Designing a nanobody against a bacterial nucleotidyltransferase domain

The starting design is a nanobody that sits against a bacterial nucleotidyltransferase domain-containing protein, using all three CDR loops and part of its framework. Every structure and outcome described here comes from computation, and none has been measured at the bench.

Target sequence: MVDATVMSAIRAYLDQVREAGIHVSRAVLFGSHARGQGGPDSDIDLVVIAPEFDPRPDRELVRRLWRVRATSDSRIEPIAAGVRQWEREDGSALLELARREGVEVG

Starting nanobody: QVQLQESGGGLVQPGGSLRLSCAASGSIDPKTLLGWYRQAPGKQRELVAAILDPDLIAYADSVKGRFTISRDNAKNTVYLQMNSLKPEDTAVYYCTAFDLRDQEDYWGQGTQVTVSS

Predicted structure:
């Protein structure tokens, strides 16, 4: 369902995030690529789940995701989420959408 | 940078309908999640509905099938159509916008919805 080149870009990005010191435990793709409707210029909307983002993402850690994106794939739109934050039933609207509509990818 | 203003709240009998509107001022990035939360007295705020685009919508289980969220990007407006209203829907309803890039929430002032005989 998800394009193989998109999956490859995501995996490379997550590897670089891990090299930057963030212990990614899970990642969830949502948006047009998760629906099989993405084109070559479509954003790759990606929730990056790691314990360093609990209880909520620190501004510097969010900026680190964007710095890694700058040397990886510019289509990636990363969103930081904590492990416990991801598992909460009363989480943010965005995380609820990602849970309902997303595809786990890492 | 985004200002949100709700309207359409009020008093309605059980089984009735209301339509909430939320107008956003300023520029709204297309990658902005718009939504509605509610808070009843003595309860925690809860998600009611959220929309990113027509195919990416979430509803709380308690309102699914009764409430419909939509957005009009030309008017920078999000709507919540509330049908088959029940007393437990009584709450202050808040319009929200979430910017995916900076992960910041923006909130309106809230509009009261009261469902009572």
């Amino acid at each position: 369902m998800v394009d193989a080149t998109v999956m490859s870009a995501i995996r490379a990005y997550l590897d670089q995030v891990r090299e930057a010191g963030i212990h990614v435990s899970r990642a969830v793709l949502f948006g047009s690529h998760a629906r099989g409707q993405g084109g070559p210029d479509s954003d790759i909307d990606l929730v990056v789940i790691a314990p360093e983002f609990d209880p909520r993402p620190d501004r510097e850690l969010v900026r680190r995701l964007w710095r890694v994106r700058a040397t990886s794939d510019s289509r990636i739109e990363p969103i930081a989420a904590g492990v416990r934050q991801w598992e909460r039933e009363d989480g943010s609207a965005l995380l609820e959408l990602a849970r309902r509509e997303g595809v786990e990818v890492g | 940078q985004v200002q949100l203003q709700e309207s359409g709240g009020g008093l309605v009998q059980p089984g009735g309908s209301l339509r909430l509107s939320c107008a956003a001022s300023g520029s709204i990035d297309p990658k902005t999640l718009l939504g509605w939360y509610r808070q009843a007295p003595g309860k925690q705020r809860e998600l009611v509905a959220a929309i990113l685009d027509p195919d990416l919508i979430a509803y709380a289980d308690s309102v699914k099938g009764r409430f419909t969220i939509s957005r009009d990007n030309a008017k920078n407006t999000v709507y919540l159509q509330m049908n088959s209203l029940k007393p437990e829907d009584t709450a202050v309803y808040y319009c929200t916008a979430f910017d995916l890039r900076d992960q910041e929430d923006y909130w309106g002032q809230g509009t009261q919805v009261t469902v009572s005989s």

Numbering runs sequentially along each chain and follows no antibody scheme. Binder L33, Y37, L47, L56, A58 and F98 gather around a target helix bearing A93, L94 and L97, while the backbone of binder Y59 hydrogen-bonds to target R100. In CDR1, K31 forms salt bridges with target D43 and D45. In CDR3, L100 and Q103 lie against a target strand at I79, and R101 rests on target W66. All mutations are in the binder, and each mutant is compared with the parent sequence, meaning the best design so far.

1. What happens when Y59R is combined with Q103M? Prediction: The mutant is disfavored by the calculation. It has no reliable placement, so its contacts are unknown. In the parent sequence, binder Y59 bonds through its backbone to target R100, and binder Q103 hydrogen-bonds to the backbone of target A80. Methionine lacks glutamine's amide, and arginine brings positive charge toward target R100, so either could be responsible.

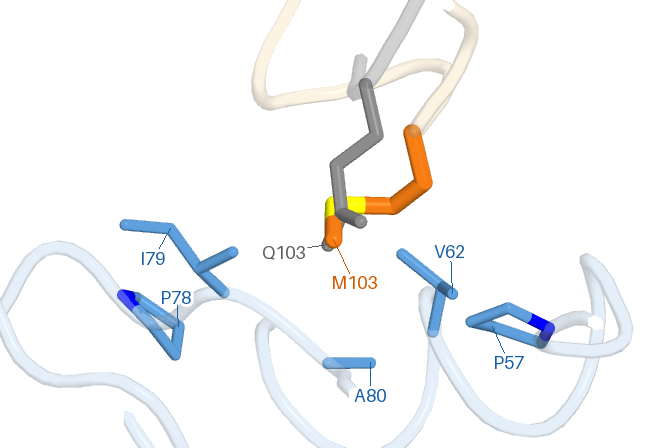
Q103M near target V62, I79 and A80, with the old side chain gray, the new one orange and target residues blue. In every panel, a dashed line is a polar contact in that particular model; only those that persist from model to model count as bonds in the text.

2. How do A50P and L52I fare in CDR2? Prediction: The score is about unchanged, and the parent sequence stays. The original residues only graze target A93 and F30, respectively, whereas both replacements lie against target L97. Binder A58 gains contact with target R100, but binder K31 loses its salt bridge to target D45, so gains and losses may cancel.

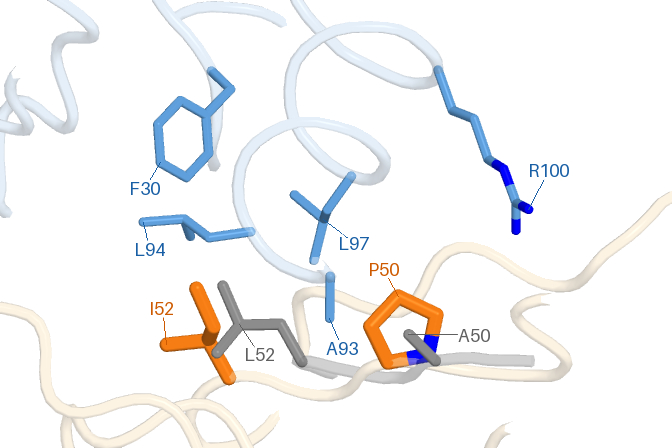
A50P and L52I with target F30, A93, L97 and R100.

3. What about L52P together with I57H? Prediction: This pair is inferior by the score. Binder L52 originally brushes target F30, and binder I57 brushes target L97 and E101. Such light contacts explain little, and the mutant cannot be placed with confidence. Proline might distort the loop, but its effect is not isolated.

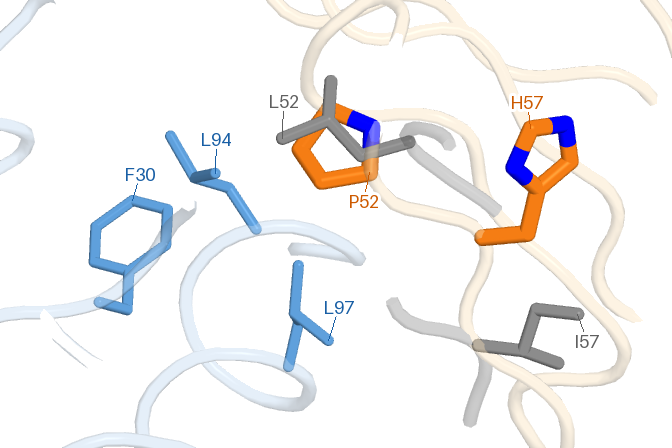
L52P and I57H with target F30, L94 and L97.

4. Suppose we introduce charges with L33D and Y59K? Prediction: The calculation disfavors the mutant and settles on no dependable arrangement. Binder L33 normally covers target A93 and L94, where burying an aspartate would probably be costly. Lysine at binder position 59 could also be repelled by target R100.

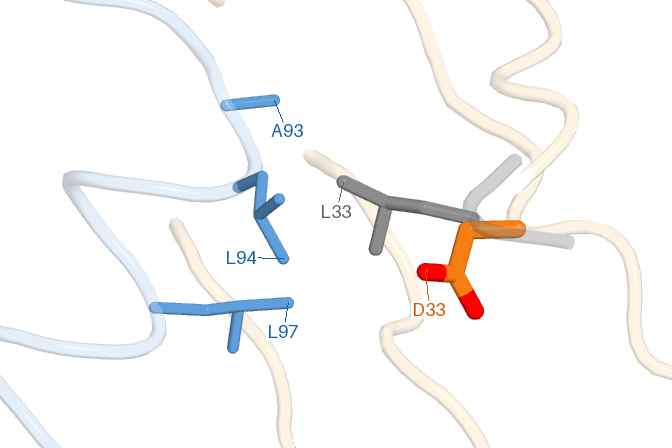
L33D, laid onto the parent's pose, beside target A93, L94 and L97.

5. What follows from L33G and I57W? Prediction: The mutant is neither favored nor disfavored, and is not carried forward. Glycine gives up the packing against target A93 and L94, while tryptophan, like the isoleucine before it, only skims target L97. The contacts do not explain why losing the leucine is tolerated.

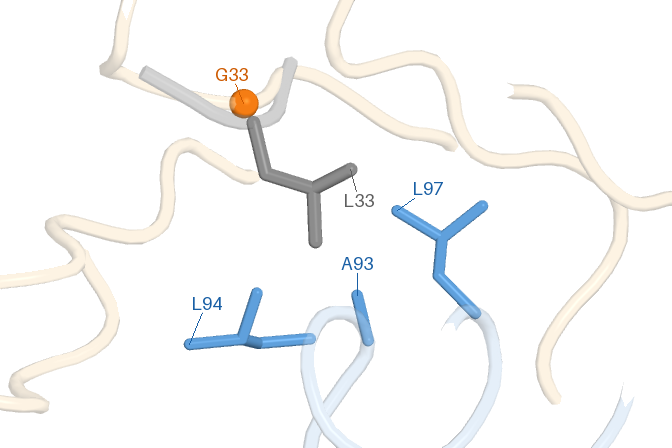
L33G beside target A93, L94 and L97.

6. How does CDR3 respond to F98D and Q103N? Prediction: By the score, the result is inferior. No trustworthy pose emerges. In the parent sequence, binder F98 leans on target L94, and binder Q103 reaches target I79 and A80. Aspartate may suit the nonpolar leucine poorly, and asparagine may be too short to preserve glutamine's hydrogen bond.

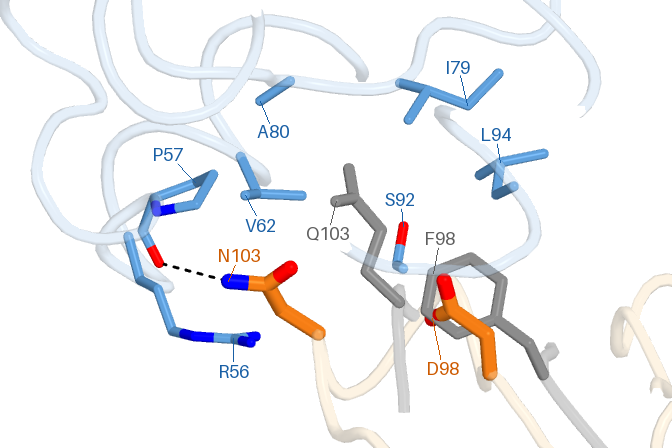
F98D and Q103N with target I79, A80 and L94.

7. What do A58V and Q103I do together? Prediction: They are disfavored by the calculation, which leaves the mutant's position uncertain. Valine enlarges a side chain that touches target L97, while isoleucine removes the amide able to bond to the backbone of target A80. This mutant alone cannot separate the two effects.

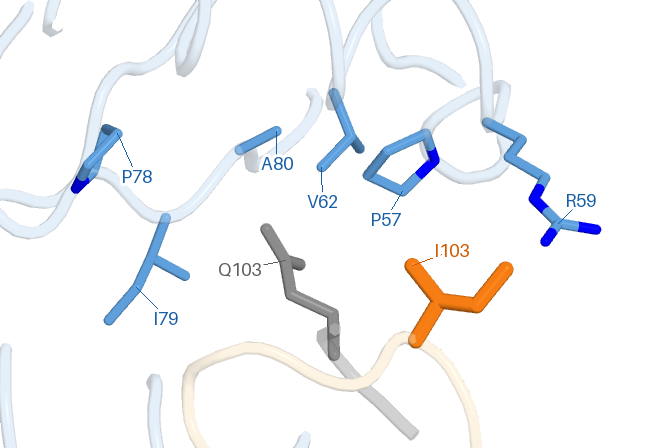
Q103I, overlaid on the parent's pose, near target V62, I79 and A80.

8. Where do K31N and F98W take the design? Prediction: The mutant is inferior by the score, and no convincing complex is modelled. Asparagine cannot reproduce lysine's salt bridges to target D43 and D45. Tryptophan may also be too bulky for the place phenylalanine occupies against target L94.

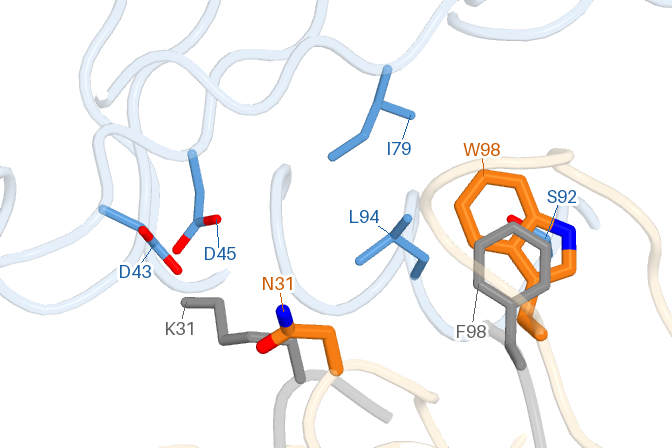
K31N and F98W with target D43, D45 and L94.

9. And if L52E accompanies F98D? Prediction: The calculation disfavors this combination. The mutant's contacts cannot be read reliably, but the original residues sit by target F30 and L94, respectively. Placing carboxylates beside these nonpolar groups plausibly costs hydration without supplying a charged partner.

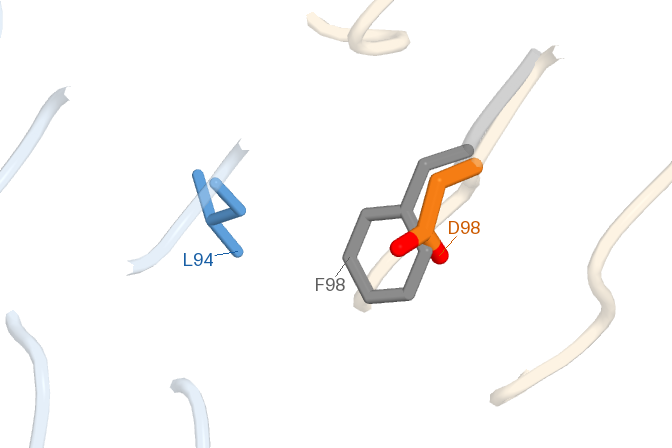
F98D, superimposed on the parent's pose, beside target L94.

10. What comes of K31R and D53E, which both preserve charge? Prediction: The mutant is favored by the calculation and becomes the parent sequence. Binder R31 keeps the salt bridges to target D43 and D45. Binder E53 pairs with target R35, where the shorter aspartate had no steady contact. Binder D55 and E104 also gain salt bridges, to target R35 and R59 respectively. Extra reach may help, though neither mutation can be credited alone.

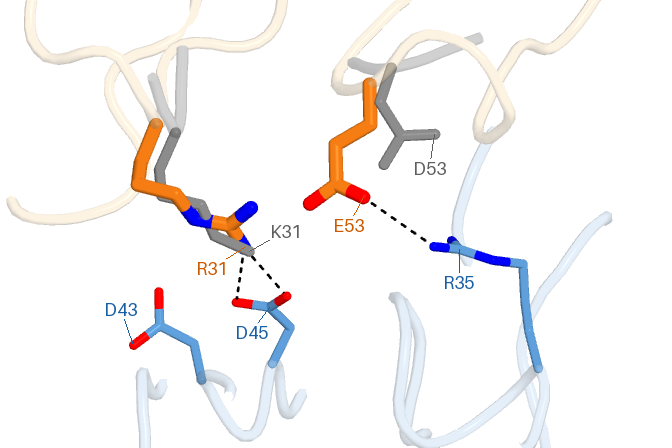
K31R and D53E with target R35, D43 and D45.

11. What should we expect from Y59I and D99I? Prediction: This mutant is superior by the score, and both mutations are kept. Binder position 59 retains its backbone hydrogen bond to target R100, and position 99 still has no lasting target contact. Binder R101 even loses a salt bridge to target E77, so the contacts leave the gain unexplained.

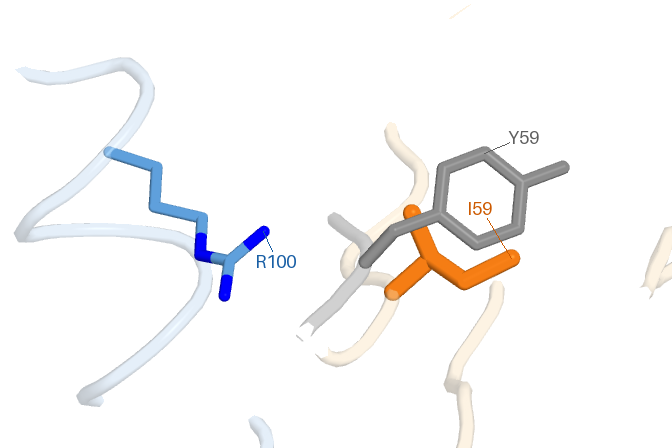
Y59I beside target R100.

12. How do D55R and A58V compare with their parent? Prediction: The calculation strongly favors them, giving a new parent sequence. Valine extends alanine's packing on target L97 to target R100. Binder R55 trades a salt bridge with target R35 for a backbone hydrogen bond to it and a hydrogen bond to target Q37. These gains may outweigh the nearness of the two arginines and the loss of binder Y37's packing on target A93. Valine's presence here also casts suspicion on Q103I in mutant 7, although the background differs.

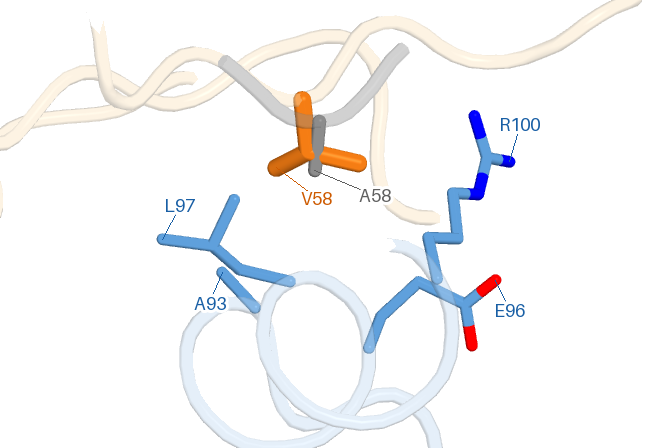
A58V with target A93, E96, L97 and R100.

13. What if R31Q is paired with the reversion V58A? Prediction: The mutant is far inferior by the score. The nanobody shifts, and binder Q31 meets target W66 and E77 in place of the salt bridges to target D43 and D45. Binder A58 gives up target L97 and R100 and merely grazes target A93. New contacts, including a salt bridge from binder R55 to target D45, apparently cannot compensate.

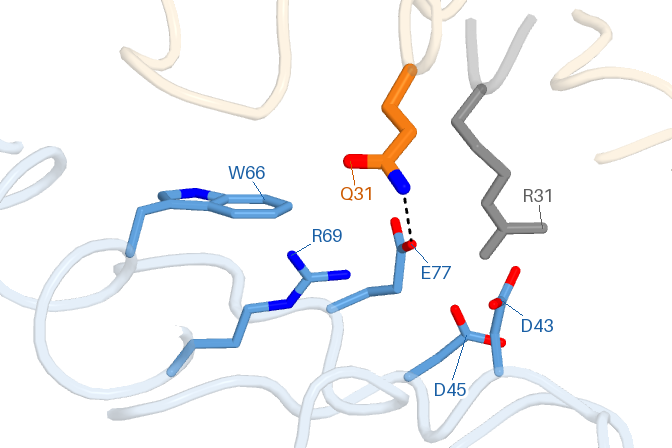
R31Q with target D43, D45, W66 and E77.

14. What is the effect of P30R with D102T? Prediction: The pair is favored by the calculation and joins the parent sequence. Neither original residue has a steady target contact. Now binder R30 forms a salt bridge with target D43, and binder T102 lightly touches target V62. Binder R31 adds a salt bridge to target E77, and binder Q103 settles against target V62. More positive charge facing the acidic patch is a plausible contributor.

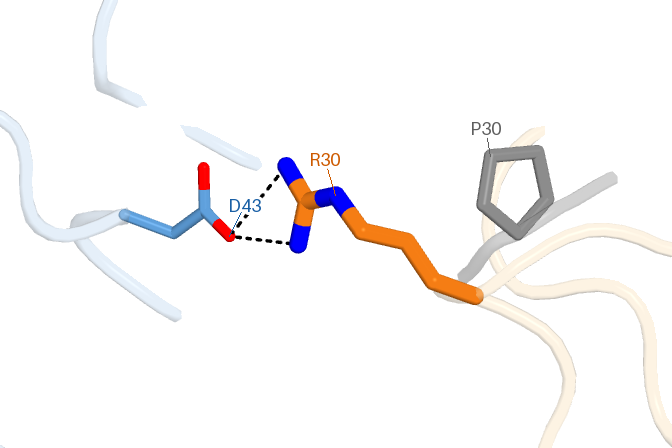
P30R beside target D43.

15. Do E104D and D105S change the picture? Prediction: The mutant is roughly level by the score, so the parent sequence stands. Binder D104 forms a salt bridge with target R59, which the glutamate only brushes, and binder position 105 remains without a steady partner. The new bridge may add little because water competes for its charges.

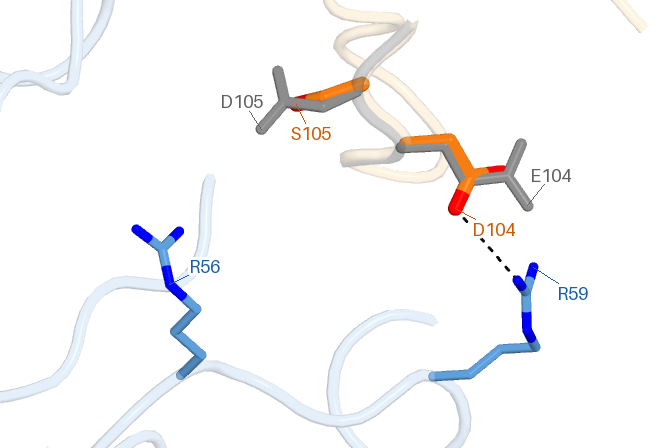
E104D and D105S with target R56 and R59.

16. How about L33I and F98Y? Prediction: They are heavily disfavored by the calculation. Binder position 33 moves its packing from target A93 and L94 to L94 and L97. Tyrosine keeps phenylalanine's contact with target L94, while binder Q103 loses target V62. Altered branching or the added hydroxyl may fit poorly, but these modest contact changes hardly explain so large a drop.

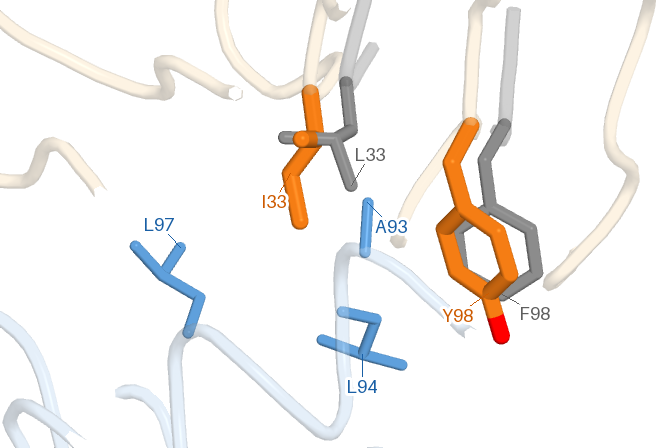
L33I and F98Y with target A93, L94 and L97.

17. What happens with L56S alongside E104D? Prediction: The calculation shows no clear preference, and the parent sequence is retained. Binder L56 rests on target G31 and L97, whereas serine keeps the L97 contact and hydrogen-bonds to target R35 and E101. Binder D104 again pairs with target R59. The polar contacts may roughly replace the lost packing.

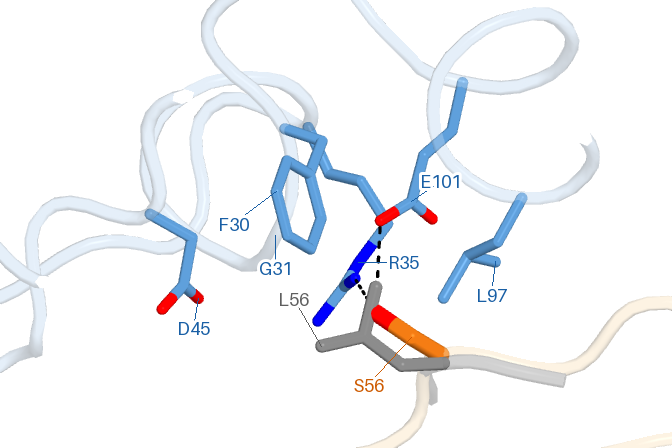
L56S with target G31, R35, L97 and E101.

18. What do the larger side chains of A50V and L100F bring? Prediction: By the score, this mutant is greatly inferior. Valine presses against target A93, which alanine scarcely reaches, and phenylalanine adds target L94 to leucine's contact with target I79. The added contacts do not account for the decline, though crowding is a possible cause.

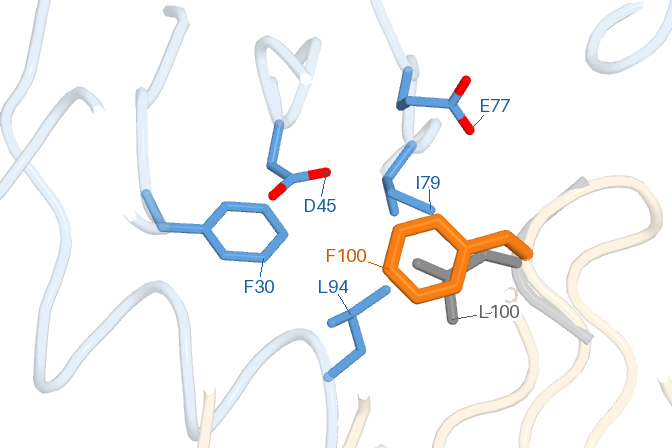
L100F with target F30, I79 and L94.

The best design overall is mutant 14, which carries P30R, K31R, D53E, D55R, A58V, Y59I, D99I and D102T. It is far superior to the start by the score, and its interface is predicted with confidence.

Final nanobody: QVQLQESGGGLVQPGGSLRLSCAASGSIDRRTLLGWYRQAPGKQRELVAAILEPRLIVIADSVKGRFTISRDNAKNTVYLQMNSLKPEDTAVYYCTAFILRTQEDYWGQGTQVTVSS

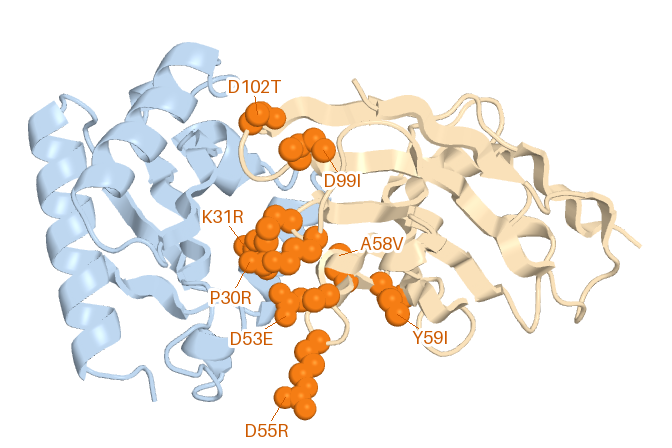
The whole final complex, with the target pale blue, the binder pale orange and side chains that differ from the start as orange spheres.

So what does this target want from a binder? Since the mutations come in pairs, preferences at single positions are inferences. The predictions favor arginines at binder positions 30 and 31, facing the acidic patch of target D43, D45 and E77. Near target R35, they favor designs carrying binder E53 and R55. Along the target helix, they favor nonpolar side chains of particular sizes, with binder L33 and F98 retained, valine at 58, and isoleucine at 59, whose backbone bonds to target R100. Binder Y37 and L47 also meet this helix, and binder R101 meets target W66, though none of the three is varied. At the target strand, the predictions favor keeping binder L100 against target I79 and binder Q103 bonded to the backbone of target A80.

The calculation disfavors combinations that remove the binder's positive charge at 31, put aspartate at 33 or 98, replace Q103, or enlarge position 98 or positions 50 and 100 together. An extra salt bridge or more packing does not by itself improve predicted binding.